User: Which surface of the target, a phosphopantetheine binding protein from Pseudonocardiaceae, does this 86-residue minibinder cover?

Target: MNLYVAMPDAEVIPGDGAAMADMVAEAWRDVLRCPGPSQEDNFFELGGHSLAGARVMSRLQPNVEAELTMRMLFDNPVFGEFVAAVTRLARRPA

Starting binder: DDDEEIAEIKFFIRAVEPFLDRVNDYLERYGLEGDAELHRLARKLRRRQRRVKREAEESTEGLREKVEELAEDLDEFHRAFRRAAQ

This is the structural model for those sequences.
């Protein structure tokens, strides 16, 4: 694999939840204007709504091969759950 | 920037569609396939999504407001779903 073209070294661990967790946390902070999130924070309890959720997913979509959907957020509204769901999709074949 | 906002809005319209295509499966997963209010809200949401999608293909004029209405319908559905799923 051509390392200087593909991935930043800090995020090179493929399918690793740590890099995905950082990206999701940043997206939630930026969109929701919140300081966390912690593992137990619920997107909709932090003031999130469907349009905000779509903005989060729009920011994450370039980093995930599978198509992100609103159902993922509705099924997995807690930060830790959402990170796990997105990470699982990053591992699965298209 | 207005161009970035339009792109995010159009992404939202597309992201709602697969959810609506499978909404009956979603309700069935939670044992709510018999909830008349959720089905009514889902039909309302589908009608608006189709209208907004069509209008977005024709023009970006007033698209922000139309997508906000679509998002309000989706949030109404989701709040009703959360109450029923408790």
């Amino acid at each position: 694999m051509n390392l200087y073209v593909a991935m930043p070294d800090a995020e090179v661990i493929p399918g690793d939840g740590a890099a995905m967790a950082d990206m999701v946390a940043e997206a939630w902070r930026d969109v929701l204007r919140c300081p966390g999130p912690s593992q137990e924070d619920n997107f909709f309890e932090l003031g999130g709504h469907s349009l905000a959720g779509a903005r989060v997913m729009s920011r994450l979509q370039p980093n995930v091969e599978a198509e992100l959907t609103m159902r993922m957020l509705f099924d997995n509204p807690v930060f830790g759950e959402f990170v796990a769901a997105v990470t699982r999709l990053a591992r699965r074949p298209a | 920037d207005d161009d970035e906002e339009i792109a995010e809005i159009k992404f939202f319209i597309r992201a709602v569609e697969p959810f609506l295509d499978r909404v009956n499966d979603y309700l069935e997963r939670y044992g709510l396939e018999g909830d008349a209010e959720l089905h009514r809200l889902a039909r309302k949401l589908r009608r608006r999504q189709r209208r907004v999608k069509r209008e977005a293909e024709e023009s970006t004029e007033g698209l922000r407001e139309k997508v906000e209405e679509l998002a309000e319908d989706l949030d109404e559905f989701h709040r009703a779903f959360r109450r029923a799923a408790q």

Advisor: Its first and third helices cover a mostly helical patch. There the target displays hydrophobic Phe44, Leu51, Ala54, Met57, Met70 and Phe74, alongside polar Ser50 and Ser58 and charged Arg55, Glu67, Arg71 and Asp75. All structures and outcomes here come from comparing computed models, not from measurements.

User: The first round is D1S/H78L. Binder Asp1 has no stable contact, while His78 rests against target Phe44 and Phe74. Does this variant bind worse than the start?

Advisor: Yes, it is predicted to be worse, with no reliable placement on the target. Losing histidine's ring contacts is a plausible cause, though the two mutations aren't separated.

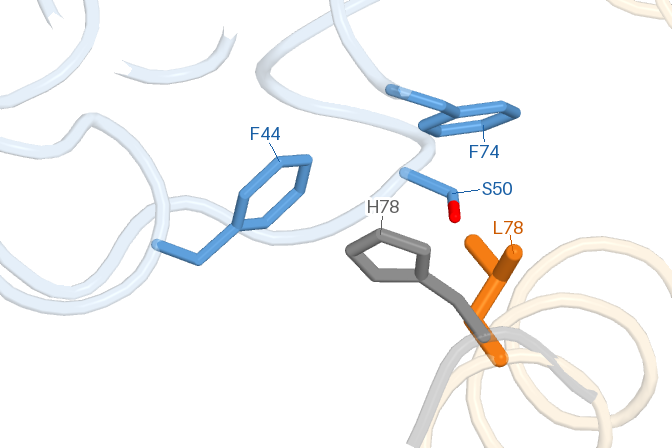
H78L near target Phe44, Ser50 and Phe74, with the old side chain gray, the new one orange and target residues blue. In every panel, a dashed line is a polar contact in that particular model; a bond that most other predictions lack is treated as absent in the text.

User: Binder Phe19 lies against target Arg71 and Phe74. Is F19W an upgrade?

Advisor: No, a large predicted downgrade. No convincing complex forms, perhaps because tryptophan's double ring is too bulky here.

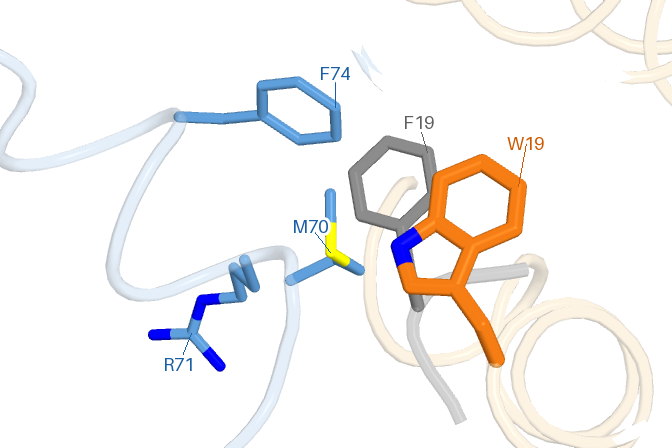
F19W beside target Met70, Arg71 and Phe74.

User: Binder Ala15 only grazes target Met70. Does A15L improve binding, or is it a liability?

Advisor: It greatly improves predicted binding and becomes the running best. Leucine reaches target Ala54, Met57, Thr69 and Met70, apparently filling hydrophobic space that alanine leaves empty. Binder Tyr26 also gains a hydrogen bond to target Asp75.

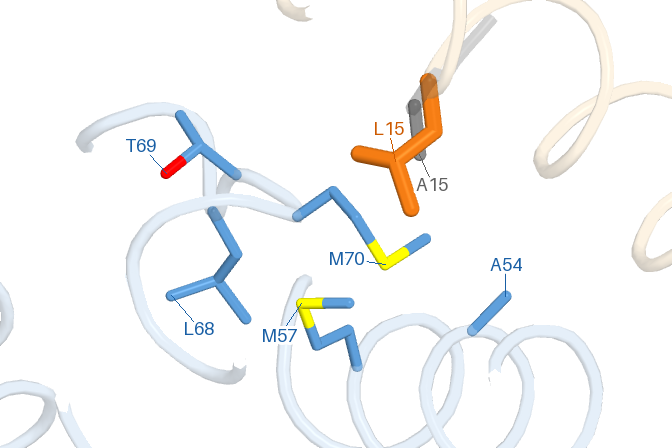
A15L among target Ala54, Met57, Leu68, Thr69 and Met70.

User: On the third helix, binder Leu74 nestles against target Ser50, Met70 and Phe74. What's the binding outcome of L74W?

Advisor: A large predicted reduction, with no dependable docking. A space that suits leucine probably cannot hold tryptophan.

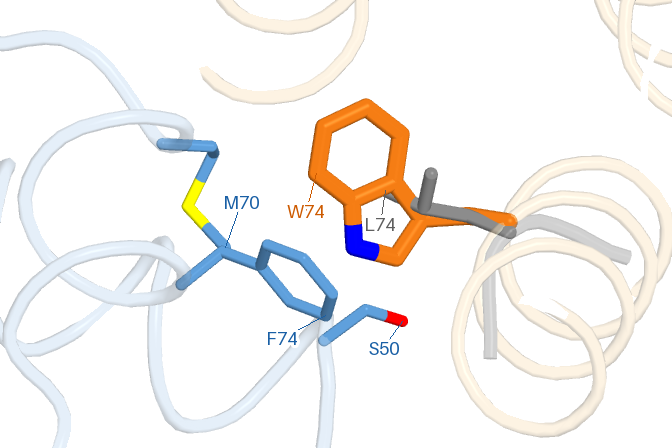
L74W with target Ser50, Met70 and Phe74.

User: Binder Tyr30 hydrogen-bonds to target Asp75. Evaluate Y30R against the running best.

Advisor: It probably matches the reference, so Tyr30 stays. The modelled arginine forms a salt bridge with the same aspartate, seemingly trading one polar contact for another of similar value.

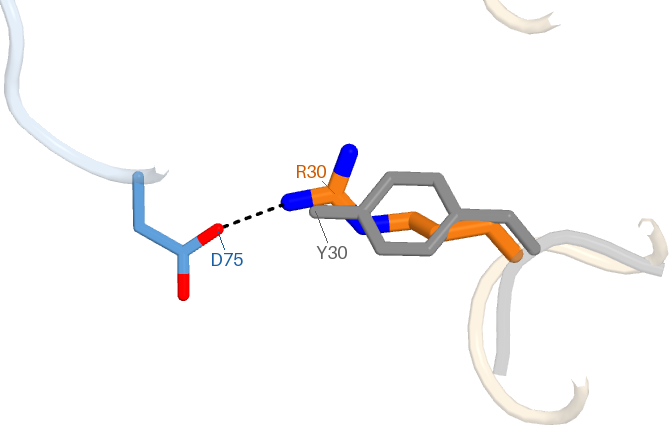
Y30R beside target Asp75.

User: Binder Pro18 has no consistent target contact in the running best. Is the P18K variant worse at binding?

Advisor: No, it is predicted to be better, and is carried forward. Lysine forms a salt bridge with target Glu67, and binder Tyr26 settles against target Asp75. Either the charge pair or the removal of proline, which strains helices, could explain the gain.

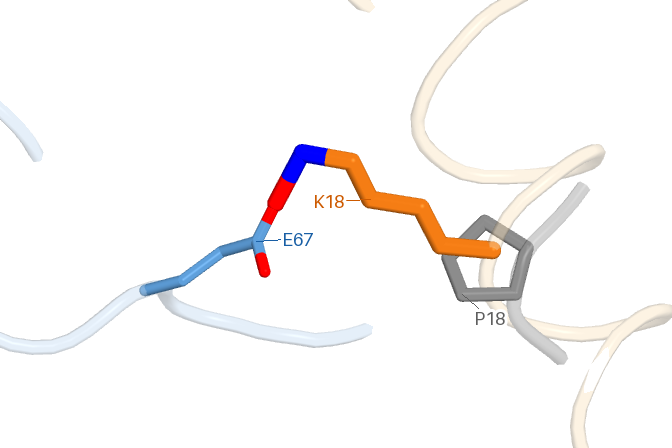
P18K beside target Glu67.

User: Binder Phe11 covers target Met57 and Ser58. Is F11Q an upgrade?

Advisor: No, a steep computed downgrade. Glutamine merely brushes target Ser58, and binder Leu74 loses target Met70. A polar amide seems a poor substitute for a ring lying over methionine.

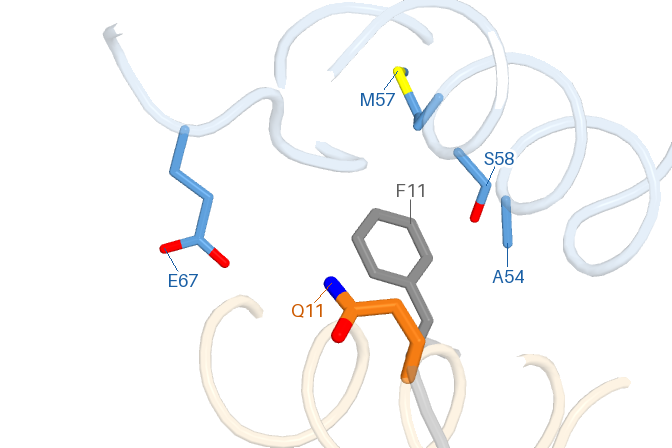
F11Q with target Ala54, Met57, Ser58 and Glu67.

User: Binder His78 meets target Phe44 and Phe74. Does H78I help, or is it a liability?

Advisor: It's a major predicted liability. Isoleucine keeps target Phe74 but misses Phe44, and binder Leu74 parts from target Met70. Histidine's flat ring probably spans the two aromatics better than a branched chain can.

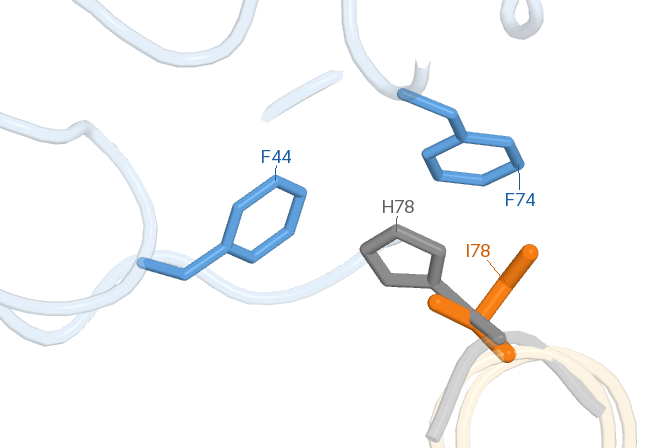
H78I beside target Phe44 and Phe74.

User: Binder Phe12 sits on target Ser50, Leu51 and Ala54, while binder Arg29 lies near the like-charged target Arg71. What's the outcome of F12S/R29Y?

Advisor: A large reduction in expected binding. The serine only skims target Leu51, Ala54 and Arg55, the tyrosine hardly reaches target Arg71, and binder Leu74 loses target Met70. Binder Glu8 gains salt bridges to target Arg55 and Arg59, and binder Ala71 meets target Leu51. Lost aromatic packing may outweigh these gains and any relief of repulsion, though neither mutation is isolated.

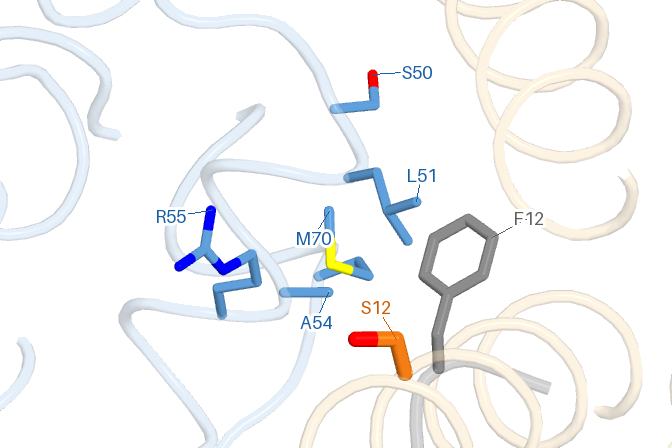
F12S with target Ser50, Leu51, Ala54, Arg55 and Met70.

User: Binder Phe11 contacts target Met57 and Ser58. Binder Asp75 sits against target Ser50, hydrogen-bonding to its side chain and backbone. Evaluate F11L/D75I.

Advisor: It probably underperforms the running best by far, and no trustworthy complex is predicted. Isoleucine cannot make aspartate's hydrogen bonds, and leucine offers less surface than phenylalanine, so either could be responsible.

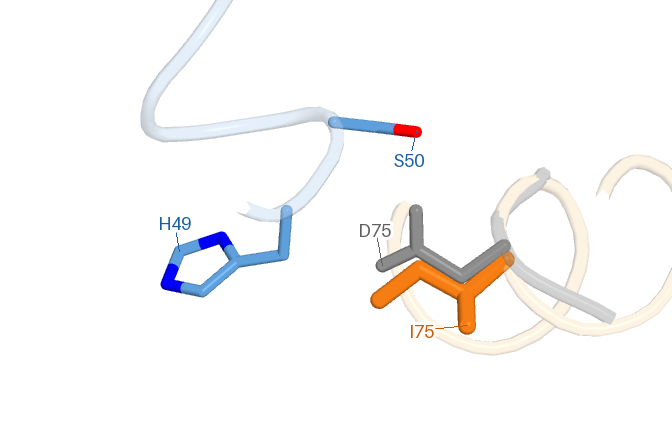
D75I laid onto the earlier design's pose, with target His49 and Ser50.

User: F11W/L74I alters the ring over target Met57 and Ser58 and the leucine against target Ser50, Met70 and Phe74. Is it worse than the running best?

Advisor: Yes, far worse in the prediction, which finds no settled arrangement. Both positions stay hydrophobic, suggesting that shape matters at one or both.

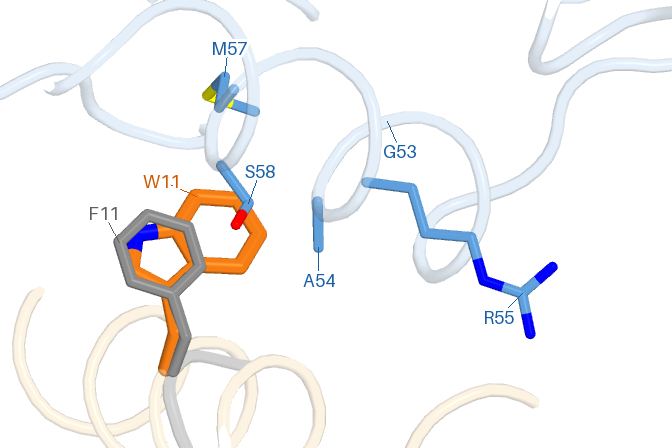
F11W laid onto the earlier design's pose, with target Gly53, Ala54, Arg55, Met57 and Ser58.

User: Is F12Y, adding a hydroxyl to the ring on target Ser50, Leu51 and Ala54, an upgrade?

Advisor: No, a predicted downgrade. Tyrosine keeps those neighbours, adds target Met70 and hydrogen-bonds to target Ser50, so the contacts don't explain the loss.

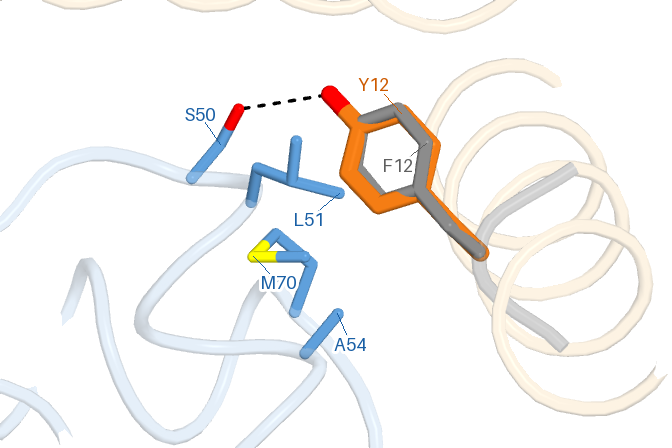
F12Y among target Ser50, Leu51, Ala54 and Met70.

User: Binder Glu8 now only brushes target Arg55 and Ser58, and binder Ile9 has no regular partner. Does E8I/I9Y improve binding, or is it a liability?

Advisor: It improves modelled binding, and both mutations join the running best. Their own contacts are light: isoleucine with target Arg55 and Ser58, tyrosine with target Leu51 and Arg55. Binder Glu5 gains a salt bridge to target Arg55, so the benefit may be indirect, and neither mutation can take sole credit.

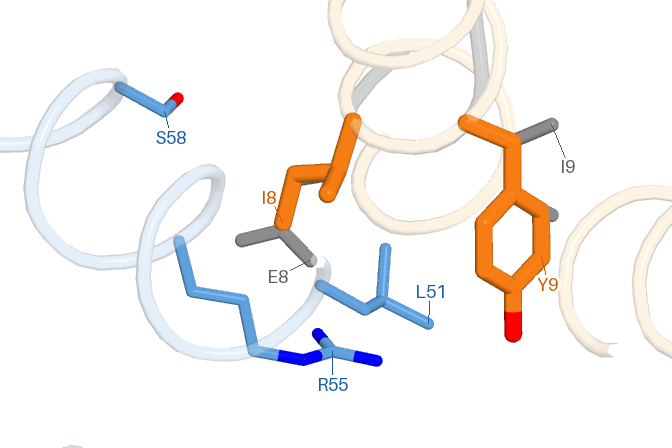
E8I/I9Y near target Leu51, Arg55 and Ser58.

User: Binder Leu15 fits against target Ala54, Met57 and Met70. What's the binding outcome of L15Y?

Advisor: A sharp predicted reduction. Tyrosine retains only Met70 of those three. Binder Phe11 loses target Met57 and Ser58, and binder Phe19 loses target Phe74, although binder Asp75 picks up target His49. The larger ring probably props the first helix away.

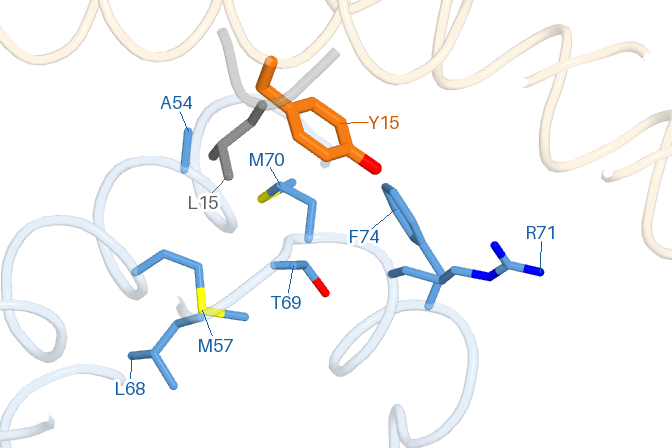
L15Y with target Ala54, Met57, Leu68, Thr69, Met70, Arg71 and Phe74.

User: Binder Phe19 touches target Arg71 and Phe74, and binder His78 touches target Phe44 and Phe74. Evaluate F19Y/H78V.

Advisor: It is expected to underperform the running best. Both new residues hold only target Phe74. Binder Phe12 loses its contact with target Met70, and binder Tyr26 lets go of target Asp75. Thinner packing may be the cause, from either mutation or both.

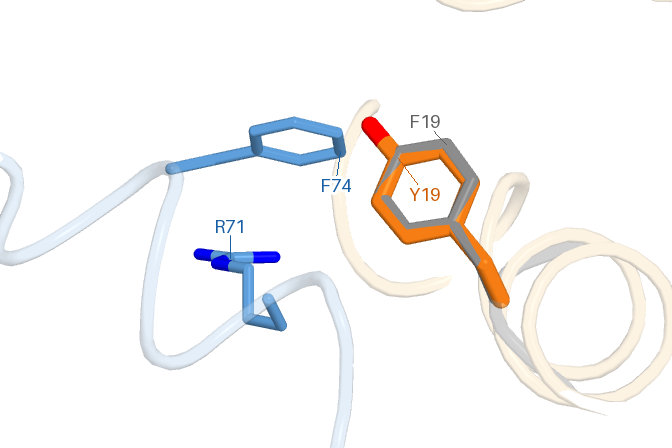
F19Y beside target Arg71 and Phe74.

User: Binder Lys18 leans on target Glu67 and forms a salt bridge with it. Is the K18G variant worse?

Advisor: No, it is predicted to be about equivalent, and Lys18 stays. Glycine makes no lasting contact, which suggests the earlier gain owes more to removing proline than to pairing charges.

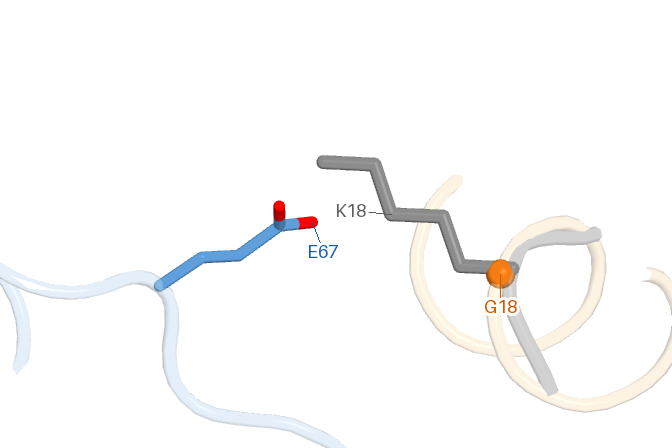
K18G beside target Glu67.

User: Binder Ile8 lightly touches target Arg55 and Ser58. Is I8N an upgrade?

Advisor: No, a computed downgrade, despite a new hydrogen bond to target Ser58. The contacts don't account for this, though asparagine's poor helix-forming tendency might.

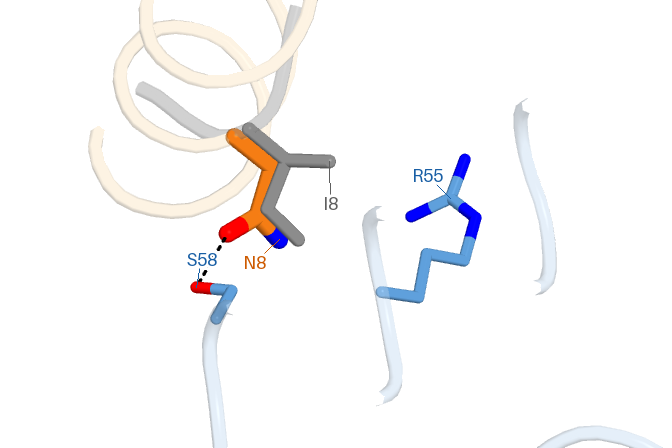
I8N near target Arg55 and Ser58.

User: Binder Phe12 now contacts target Ser50, Leu51, Ala54 and Met70, and binder Asp75 hydrogen-bonds to that serine. Does F12N/D75T help, or is it a liability?

Advisor: It's a severe predicted liability, leaving no credible binding geometry. Losing the ring, the carboxylate or both probably loosens the hold around target Ser50.

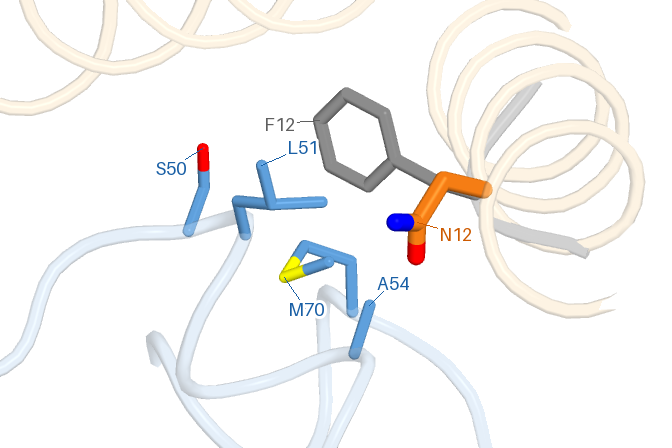
F12N laid onto the earlier design's pose, with target Ser50, Leu51, Ala54 and Met70.

User: F12W/F19E replaces that same ring and the one against target Arg71 and Phe74. What's the binding outcome?

Advisor: A large predicted reduction, with the binder's placement uncertain. Tryptophan may crowd its site, while glutamate gives up aromatic packing even if it could pair with target Arg71. Their effects can't be separated.

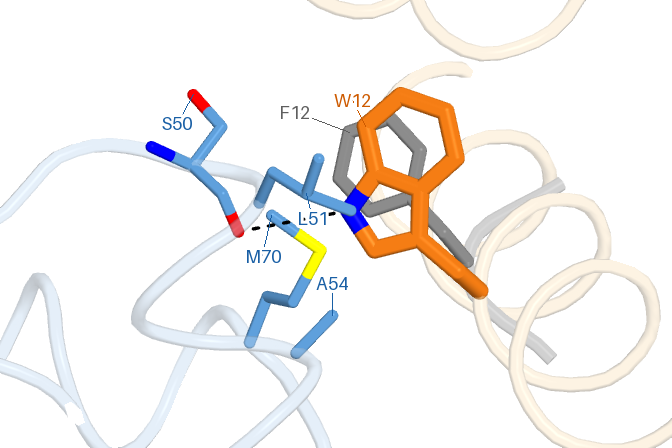
F12W with target Ser50, Leu51, Ala54 and Met70.

User: Which design ranks best overall?

Advisor: The E8I/I9Y/A15L/P18K variant, which ranks far above the start in predicted binding and has a confidently modelled interface.

Its sequence: DDDEEIAIYKFFIRLVEKFLDRVNDYLERYGLEGDAELHRLARKLRRRQRRVKREAEESTEGLREKVEELAEDLDEFHRAFRRAAQ

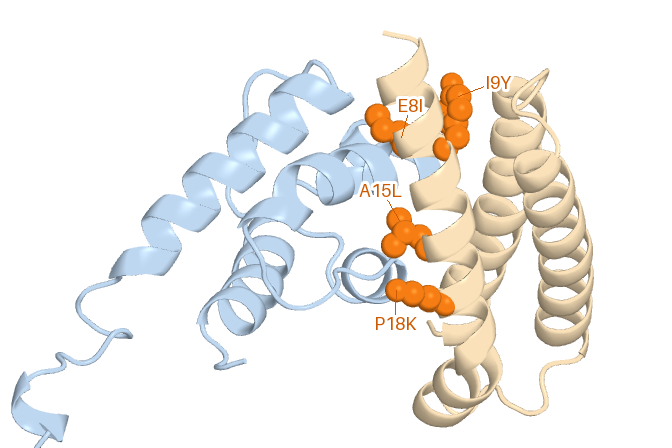
The whole final complex, with the target pale blue, the binder pale orange and side chains that differ from the start as orange spheres.

User: What does this target want from a binder?

Advisor: The predictions favor closely fitted hydrophobic side chains on the binder's first helix: leucine at 15 against target Ala54, Met57 and Met70, flanked by phenylalanines at 11, 12 and 19. On the third helix, they favor Leu74 against target Met70 and Phe74, and His78 across target Phe44 and Phe74. Binder Asp75 looks worth keeping for its hydrogen bonds to target Ser50, though it is never changed alone.

The binder's edges appear more flexible. Position 18 does as well with glycine as with lysine, which beats proline, and position 30 accepts tyrosine or arginine facing target Asp75. Binder Ile8 and Tyr9 are favored as a pair.

The predictions argue against oversized rings at binder positions 15, 19 and 74, glutamine at 11, tyrosine at 12, asparagine at 8 and aliphatic replacements at 78. Across these variants, fit appears to count for more than an added hydrogen bond or salt bridge.